Q: The target is a DUF1902 domain-containing protein from Candidatus Kaiserbacteria.

Target sequence: MNTFEKGTVKILLYKDTESGVWYGSALEFNLTVDGDDREVVFLELSRAIKDYIVSAREIGSAALLNQEADPDLLALWYAHSENRALATPSPYTPYLAGTESIAHG

Starting minibinder sequence: MIRVLNREPSPRVVERAREILEEVRREFRAKGVEIADAEIILRPVGDSFVVFAYIIEKDGRINIRARRIPAN

Folding the sequences together gives this model.
Amino acid sequence: MNTFEKGTVKILLYKDTESGVWYGSALEFNLTVDGDDREVVFLELSRAIKDYIVSAREIGSAALLNQEADPDLLALWYAHSENRALATPSPYTPYLAGTESIAHG
Amino acid sequence: MIRVLNREPSPRVVERAREILEEVRREFRAKGVEIADAEIILRPVGDSFVVFAYIIEKDGRINIRARRIPAN
């Protein structure tokens, strides 16, 4: 259970195979950024996570930090993390599956 | 609806935020996902604004898309 000061969120960096657009998502936030450059998208995701936590705190809703993840993205996250093929095809090619810490300060 | 925190955005930033919302609405339409509601929060960060587009699906799921807009 994430709080405004503590927790983790799964992050996924992936590409839409058809369009070539890069995406970065924080899964338990259902937060997504996009762009044309993989490394820029990763950096923008990290910044967006911090700004989103601040916004959630200002709203007063920890629920915004503990949402049910998109099941397709969650499956992709686990498959990539565990170096396994998906049971069903995905329109996305994963590049990075990791976690980001929620830290106070 | 656009919520602005702490600093007035220029008309160009507001216009860009609306364009971003329409891009996001098209994304969800293309996926066959019906939107119950949408809200934009503009947060000033340095010399930019971060746009958070909150998309509320008919089933209650909340999706957020974030973009950065230069303030100038």
């Amino acid at each position: 259970m994430n709080t405004f000061e503590k927790g983790t969120v799964k992050i996924l960096l992936y590409k839409d195979t058809e369009s070539g657009v890069w995406y970065g998502s924080a899964l338990e936030f259902n937060l997504t950024v996009d762009g044309d450059d993989r490394e820029v998208v990763f950096l923008e995701l990290s910044r967006a996570i911090k700004d989103y936590i601040v916004s959630a705190r200002e709203i007063g809703s920890a629920a915004l930090l503990n949402q049910e993840a998109d099941p397709d993205l969650l499956a992709l996250w686990y498959a990539h993390s565990e170096n396994r093929a998906l049971a069903t095809p995905s329109p996305y090619t994963p590049y990075l599956a990791g976690t980001e810490s929620i830290a106070h300060g | 609806m656009i919520r602005v925190l702490n600093r007035e955005p220029s008309p160009r930033v507001v216009e860009r935020a609306r364009e971003i919302l329409e891009e996001v609405r098209r994304e969800f339409r293309a996926k066959g996902v019906e939107i119950a509601d949408a809200e934009i929060i503009l947060r000033p960060v340095g010399d930019s604004f971060v746009v958070f587009a909150y998309i509320i699906e008919k089933d209650g799921r909340i999706n957020i898309r974030a973009r950065r807009i230069p303030a100038n």

A: All structures and outcomes here are a model's predictions, plausible but not verified by experiment.

Q: In the binder, V50 grazes target D51, R61 hydrogen-bonds to the backbone of target E68 and A69, and R67 forms a salt bridge with target D34. After V50H, R61E and R67P, how well does it bind?

A: Probably less well than before, with no reliable pose. Glutamate may be repelled by the acidic target loop, and proline may distort the binder's fourth strand, but the effects can't be separated.

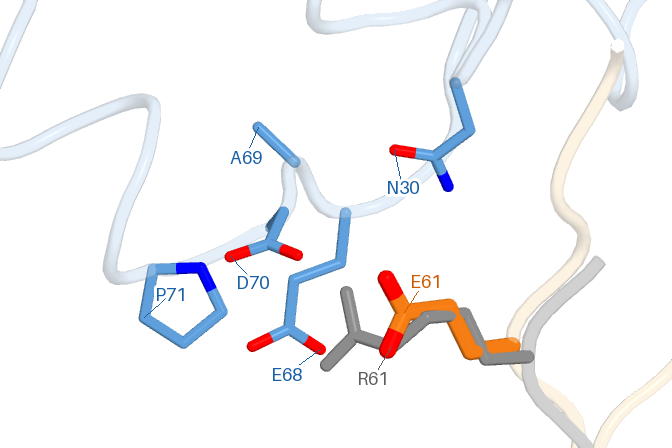
R61E overlaid on the earlier pose near target E68, A69 and D70, with the old side chain gray, the new one orange and target residues blue. Each close-up shows one of several predicted models, with close polar atoms joined by dashes; only those that persist from model to model count as bonds in the text.

Q: Binder R68, on the fourth strand, forms a salt bridge with target D51 but sits near the target's positive R47. Is binding better after R68S, or not?

A: Not. It's predicted to be worse, and the binder's placement becomes uncertain. Losing the salt bridge may cost more than easing the repulsion gains.

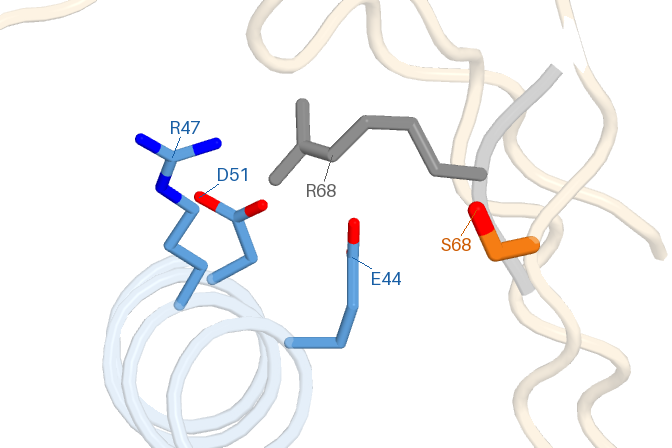
R68S beside target E44, R47 and D51.

Q: On that strand, binder I62 hydrogen-bonds through its backbone to target N30 and Q67. Is binding gained or reduced with I62V?

A: Reduced, the model predicts, and no convincing pose emerges. Valine has the same backbone, so those bonds alone don't explain it.

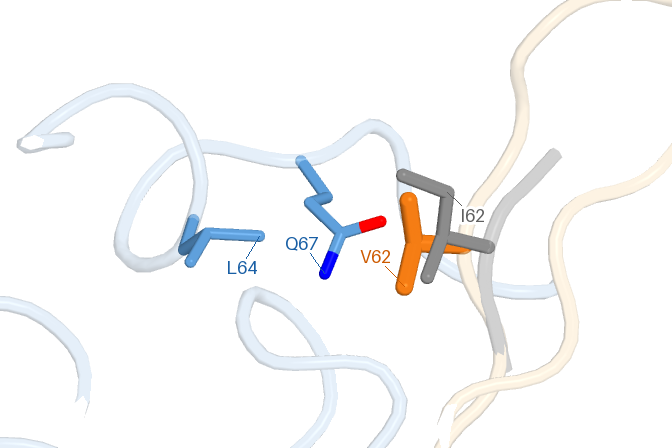
I62V near target L64 and Q67.

Q: Binder I64 pairs backbones with target N30 and T32 and rests against N30, L31 and Y52. Binder A66 also pairs with target T32, and R68 bridges to target D51. How would I64L, A66K and R68Y change engagement?

A: They likely weaken it, leaving no dependable pose. Disturbed strand pairing or the loss of arginine's charge could be responsible.

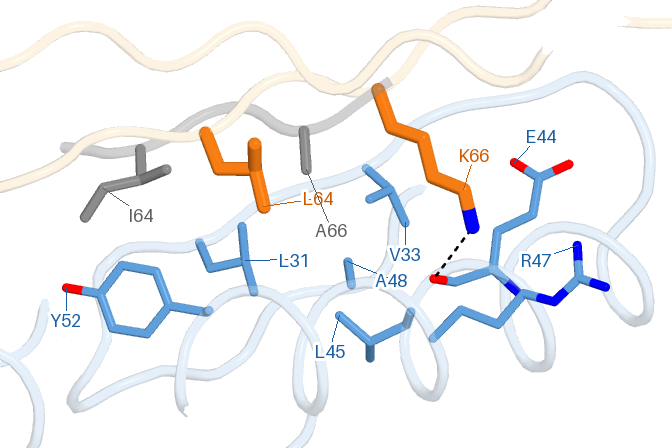
I64L and A66K amid target L31, V33, A48 and Y52.

Q: Binder Y54, on the third strand, lies against target Y52 and L64. What would you expect from Y54L?

A: Expect much stronger binding, probably. Leucine makes no lasting target contact, but binder L5 now meets target S55. Removing the bulky ring may let the binder settle better against the target helix. This mutant becomes the best design so far.

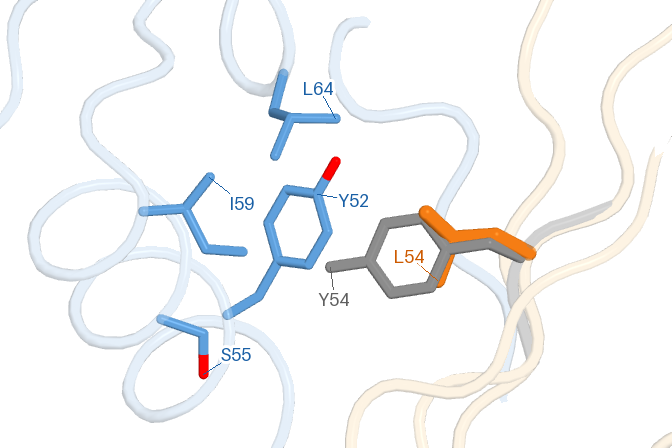
Y54L with target Y52, S55, I59 and L64.

Q: With Y54L kept, binder K31 in the helix has no stable contact, R61 skims target N30 and Q67 through D70, and R68 is near target R47. What's the verdict on K31I, R61I and R68E?

A: Unfavourable, with far weaker predicted binding and no trustworthy pose. Removing three positive charges probably suits this acidic target poorly, though no single mutation can be blamed.

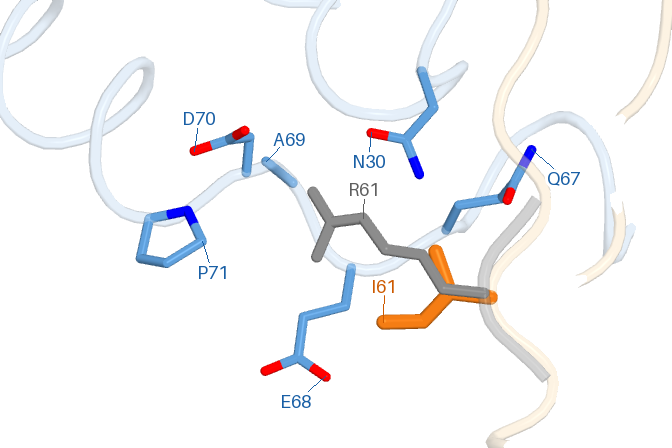
R61I near target N30 and the loop from Q67 to P71.

Q: Binder I64 still pairs with the target strand and touches target N30, L31 and Y52. After I64V, how well does the binder bind?

A: Probably about as well as before. Valine keeps the backbone bonds and contact with target L31 and Y52, which may be enough. Packing against target N30 goes, and binder N6 gains a hydrogen bond to target E58. The best design so far is unchanged.

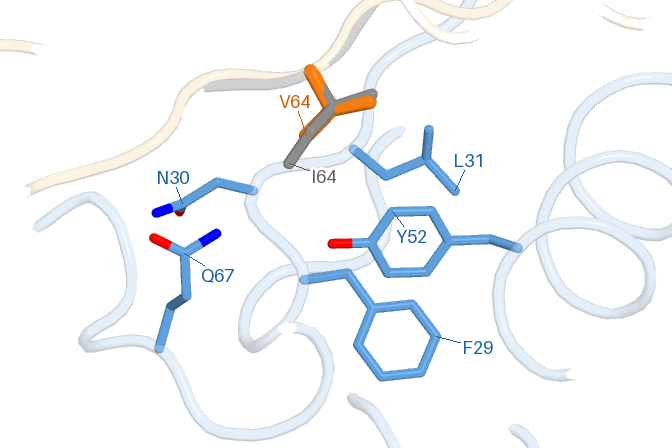
I64V beside target N30, L31 and Y52.

Q: Binder R65, on the fourth strand, leans on target T32. Is binding better after R65S?

A: No, it's computed to be far worse, and the binder can't be placed reliably. Serine is probably too short to cover the neighbouring target strand, and it also gives up the charge.

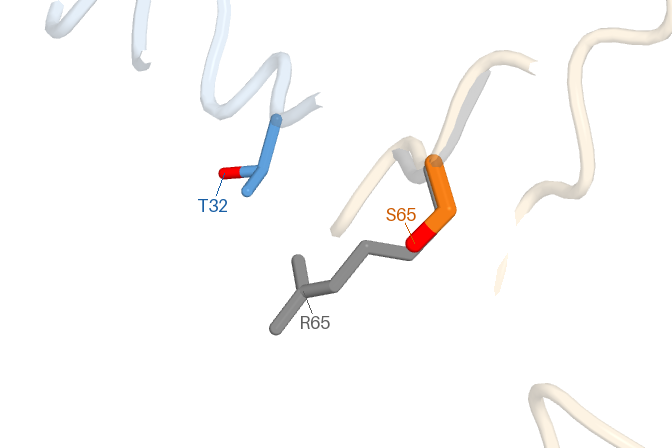
R65S next to target T32.

Q: Binder V45, on the second strand, only brushes target D51. Is binding gained or reduced with V45L?

A: Greatly reduced, by prediction. Leucine lightly touches target R47 and D51. Its bulk may fit poorly, but such faint contacts don't explain so large a loss.

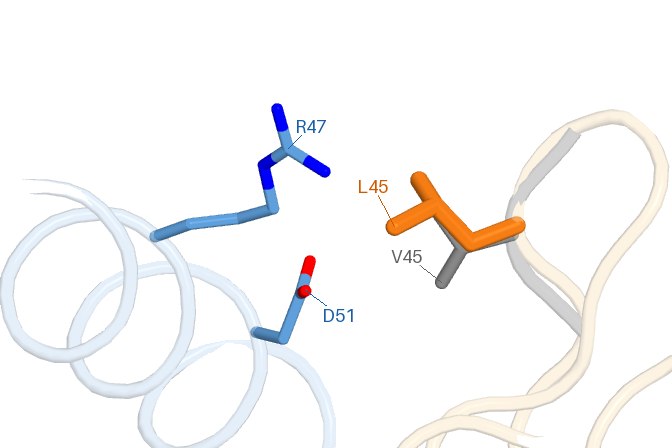
V45L near target R47 and D51.

Q: Binder R29 in the helix and S48 on the third strand make no regular target contact, while I64 touches target N30, L31 and Y52. How would R29E, S48T and I64V change engagement?

A: They strengthen it in the model, and all three are carried forward. Binder E29 and T48 still lack stable contacts, and V64 keeps its backbone bonds and packing with target L31 and Y52. Since I64V alone looks neutral, the other mutations probably contribute, though the contacts don't show how.

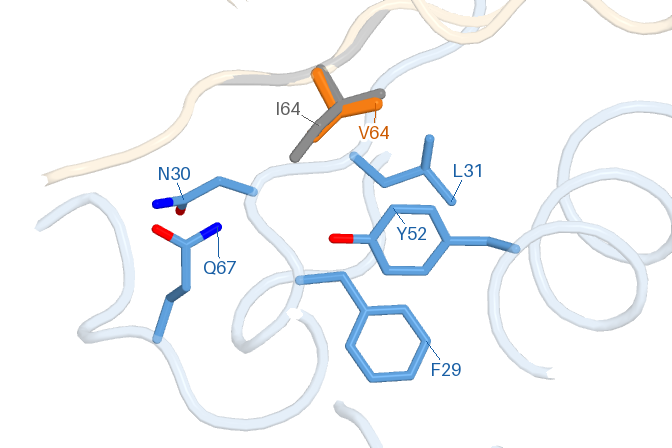
I64V among target F29, N30, L31 and Y52.

Q: Binder L5, in a loop, touches target S55. I41, on the binder's second strand, meets target I59, and binder R65 covers target T32. What would you expect from L5N, I41V and R65L?

A: Much weaker binding, likely. Binder N5 and V41 lose their contacts, and L65 just grazes target T32 and D34. Binder R3 and R43 also stop packing against target I59 and V54, and binder I62 loses its bond to target N30. That suggests a general loosening.

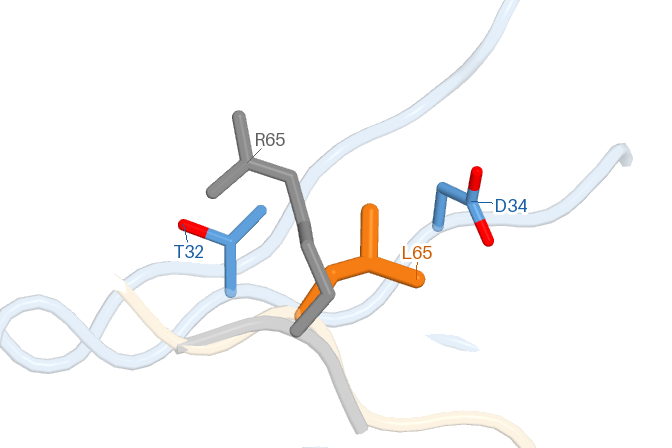
R65L beside target T32 and D34.

Q: On the binder's third strand, V50 brushes target D51 and F52 nestles against target L31, D51 and Y52. Binder R65 still lies on target T32. What's the verdict on V50I, F52R and R65Y?

A: Unfavourable: modelled binding is far weaker, with no credible pose. Putting a charge into a largely hydrophobic site is a plausible cause, though the other mutations may contribute.

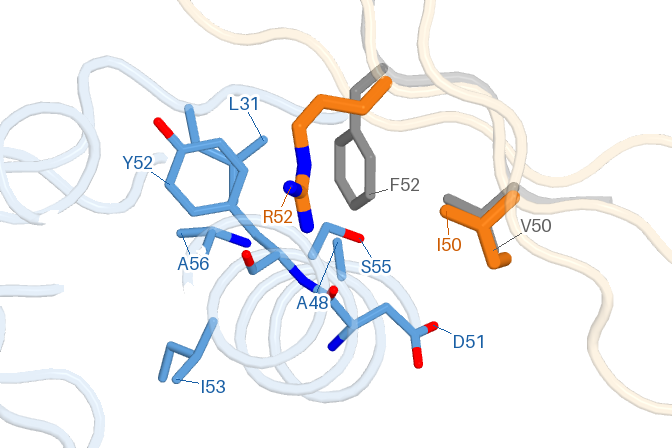
F52R and V50I overlaid on the earlier pose, near target L31, D51 and Y52.

Q: Take binder F52 alone, with its contacts to target L31, D51 and Y52. After F52L, how well does the binder bind?

A: Probably far less well. Leucine reaches only target Y52, and binder L5 leaves target S55. Hydrophobicity alone seems insufficient: the broad ring apparently spans the gap between the target's strand and helix.

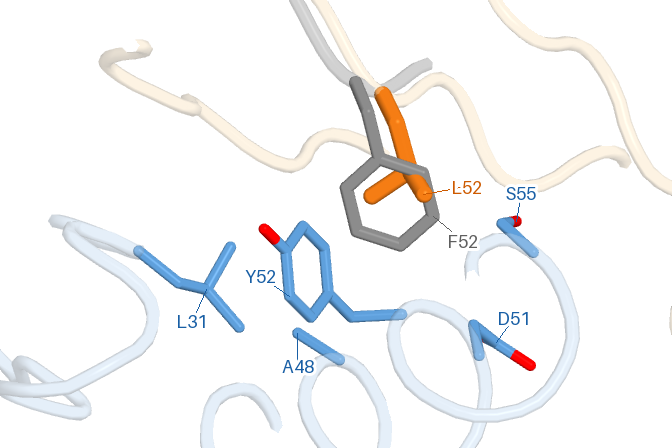
F52L with target L31, D51, Y52 and S55.

Q: Binder P44, on the second strand, has no persistent target contact. Is binding better after P44G, or not?

A: Better, yes, as predicted, so P44G joins the best design so far. Glycine has no persistent contact either. The benefit may be indirect, since removing proline's ring frees the backbone and restores an amide hydrogen.

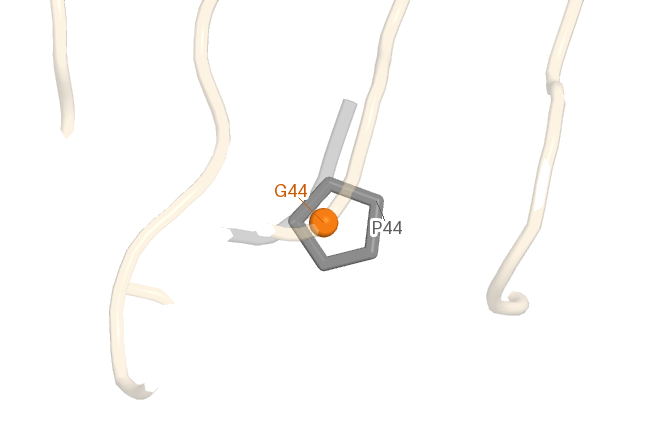
P44G, with no target residue close enough to draw.

Q: The backbone of binder I62 still bonds to target N30 and Q67. Is binding gained or reduced with I62N?

A: Reduced, in the model. Only the bond to target N30 survives, and binder R61 loses its bond to the backbone of target E68. Together with I62V, this suggests isoleucine's hydrophobic bulk helps position the strand by the target loop.

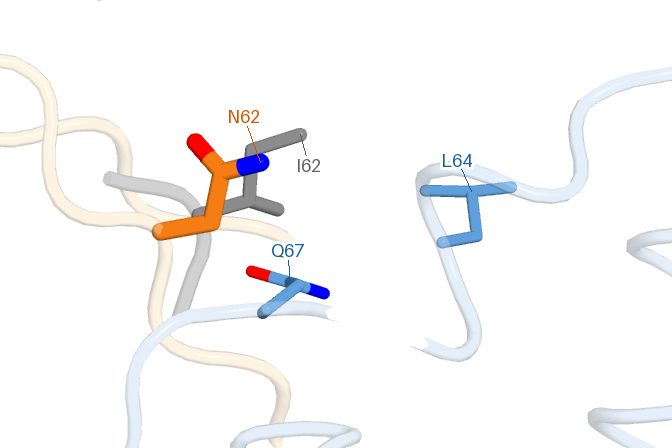
I62N near target L64 and Q67.

Q: Binder V64 pairs with target N30 and T32 and touches L31 and Y52. How would going back with V64I change engagement?

A: It leaves predicted engagement about the same. Isoleucine regains packing against target N30, which evidently adds little. Valine stays.

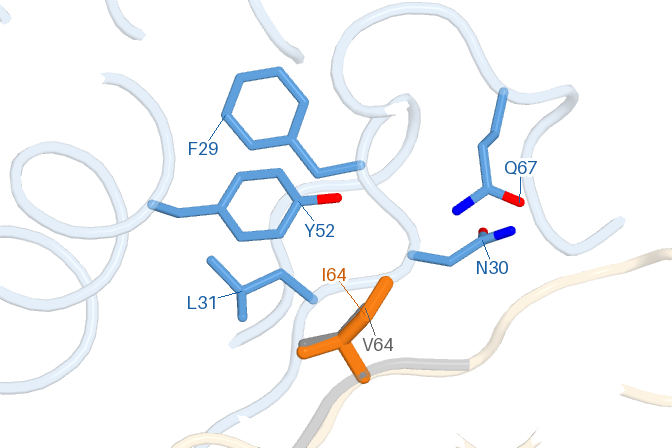
V64I beside target N30, L31 and Y52.

Q: Binder I41 touches target I59, R43 lies on target V54 and forms a salt bridge with target E58, and R65 covers target T32. What would you expect from I41L, R43K and R65K?

A: Expect weaker binding, likely. All those contacts persist, so they don't explain the loss. Side-chain shape or arginine's broader charged group may matter.

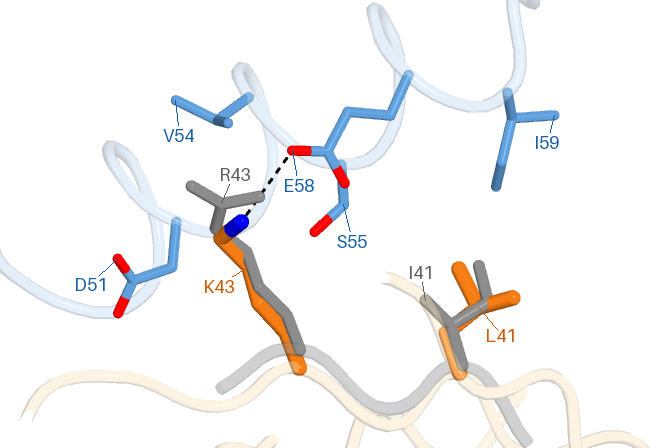
R43K and I41L near target V54, E58 and I59.

Q: Binder V50 now sits against target D51. What's the verdict on V50T?

A: Neutral, with predicted binding about unchanged. Threonine keeps the packing and adds a hydrogen bond to target D51, but binder R68 loses its salt bridge there. One interaction may simply replace the other, and the mutation isn't kept.

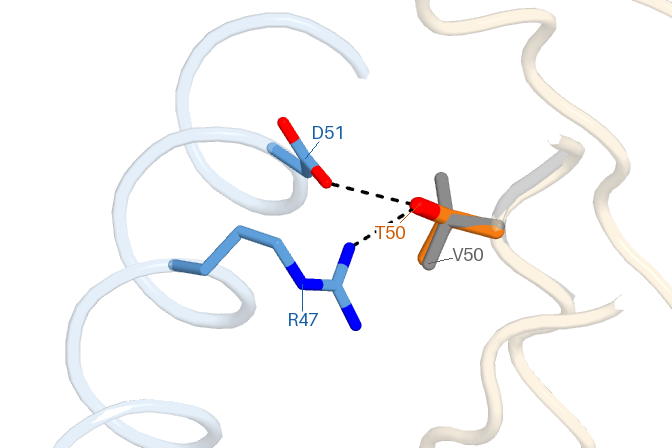
V50T beside target R47 and D51.

Q: Binder R67, on the fourth strand, now only skims target D34. After R67Y, how well does the binder bind?

A: Probably about as well as before. Tyrosine also just skims target D34, suggesting that the charge here contributes little in this design. Arginine stays.

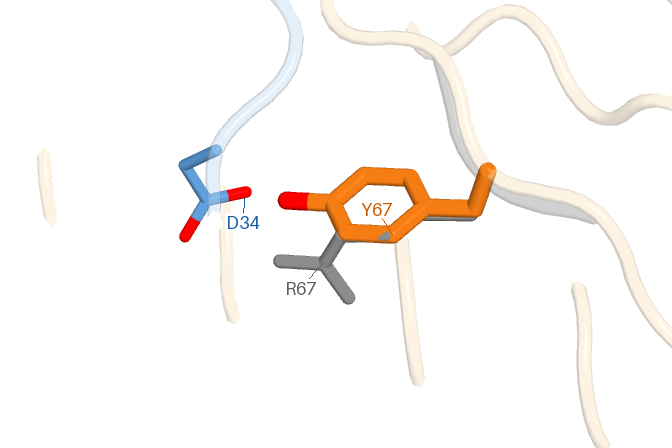
R67Y next to target D34.

Q: Which design is best overall?

A: The one carrying R29E, P44G, S48T, Y54L and I64V. It is predicted to bind far better than the start, with a confidently modelled interface.

Final sequence: MIRVLNREPSPRVVERAREILEEVRREFEAKGVEIADAEIILRGVGDTFVVFALIIEKDGRINVRARRIPAN

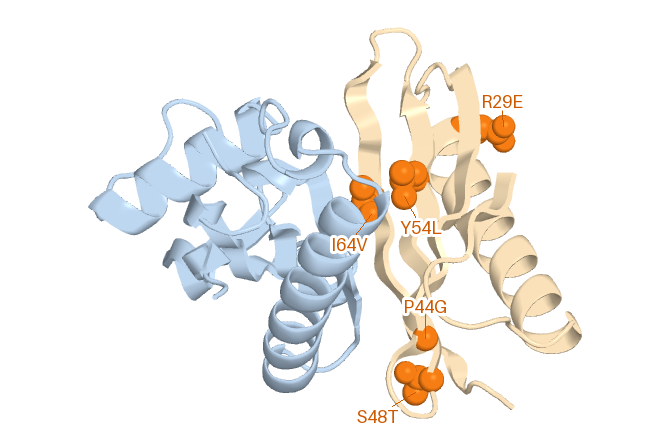
The final complex, with the target pale blue, the binder pale orange and side chains that differ from the start as orange spheres.

Q: What does this target want from a binder?

A: The predictions favor a strand that pairs with target N30 and T32 through the backbone of binder positions 62, 64 and 66. They prefer isoleucine at 62 and arginine at 65, and accept valine or isoleucine at 64. Alongside, the aromatic binder F52 covers target L31, D51 and Y52.

Around that core, binder R43 pairs with target E58, R68 with target E44 and D51, and R61 with the backbone of target E68. Binder R3 and I41 rest on target I59, and L5 on target S55. Of these outer positions, only 68 is mutated alone. Binder position 50 accepts valine or threonine, and 67 arginine or tyrosine. Leucine at 54 and glycine at 44 are favored despite lacking stable contacts.

The predictions argue against shrinking binder F52 or I62, replacing R65 or R68 with serine, enlarging V45 to leucine, or removing several positive charges that face this acidic surface.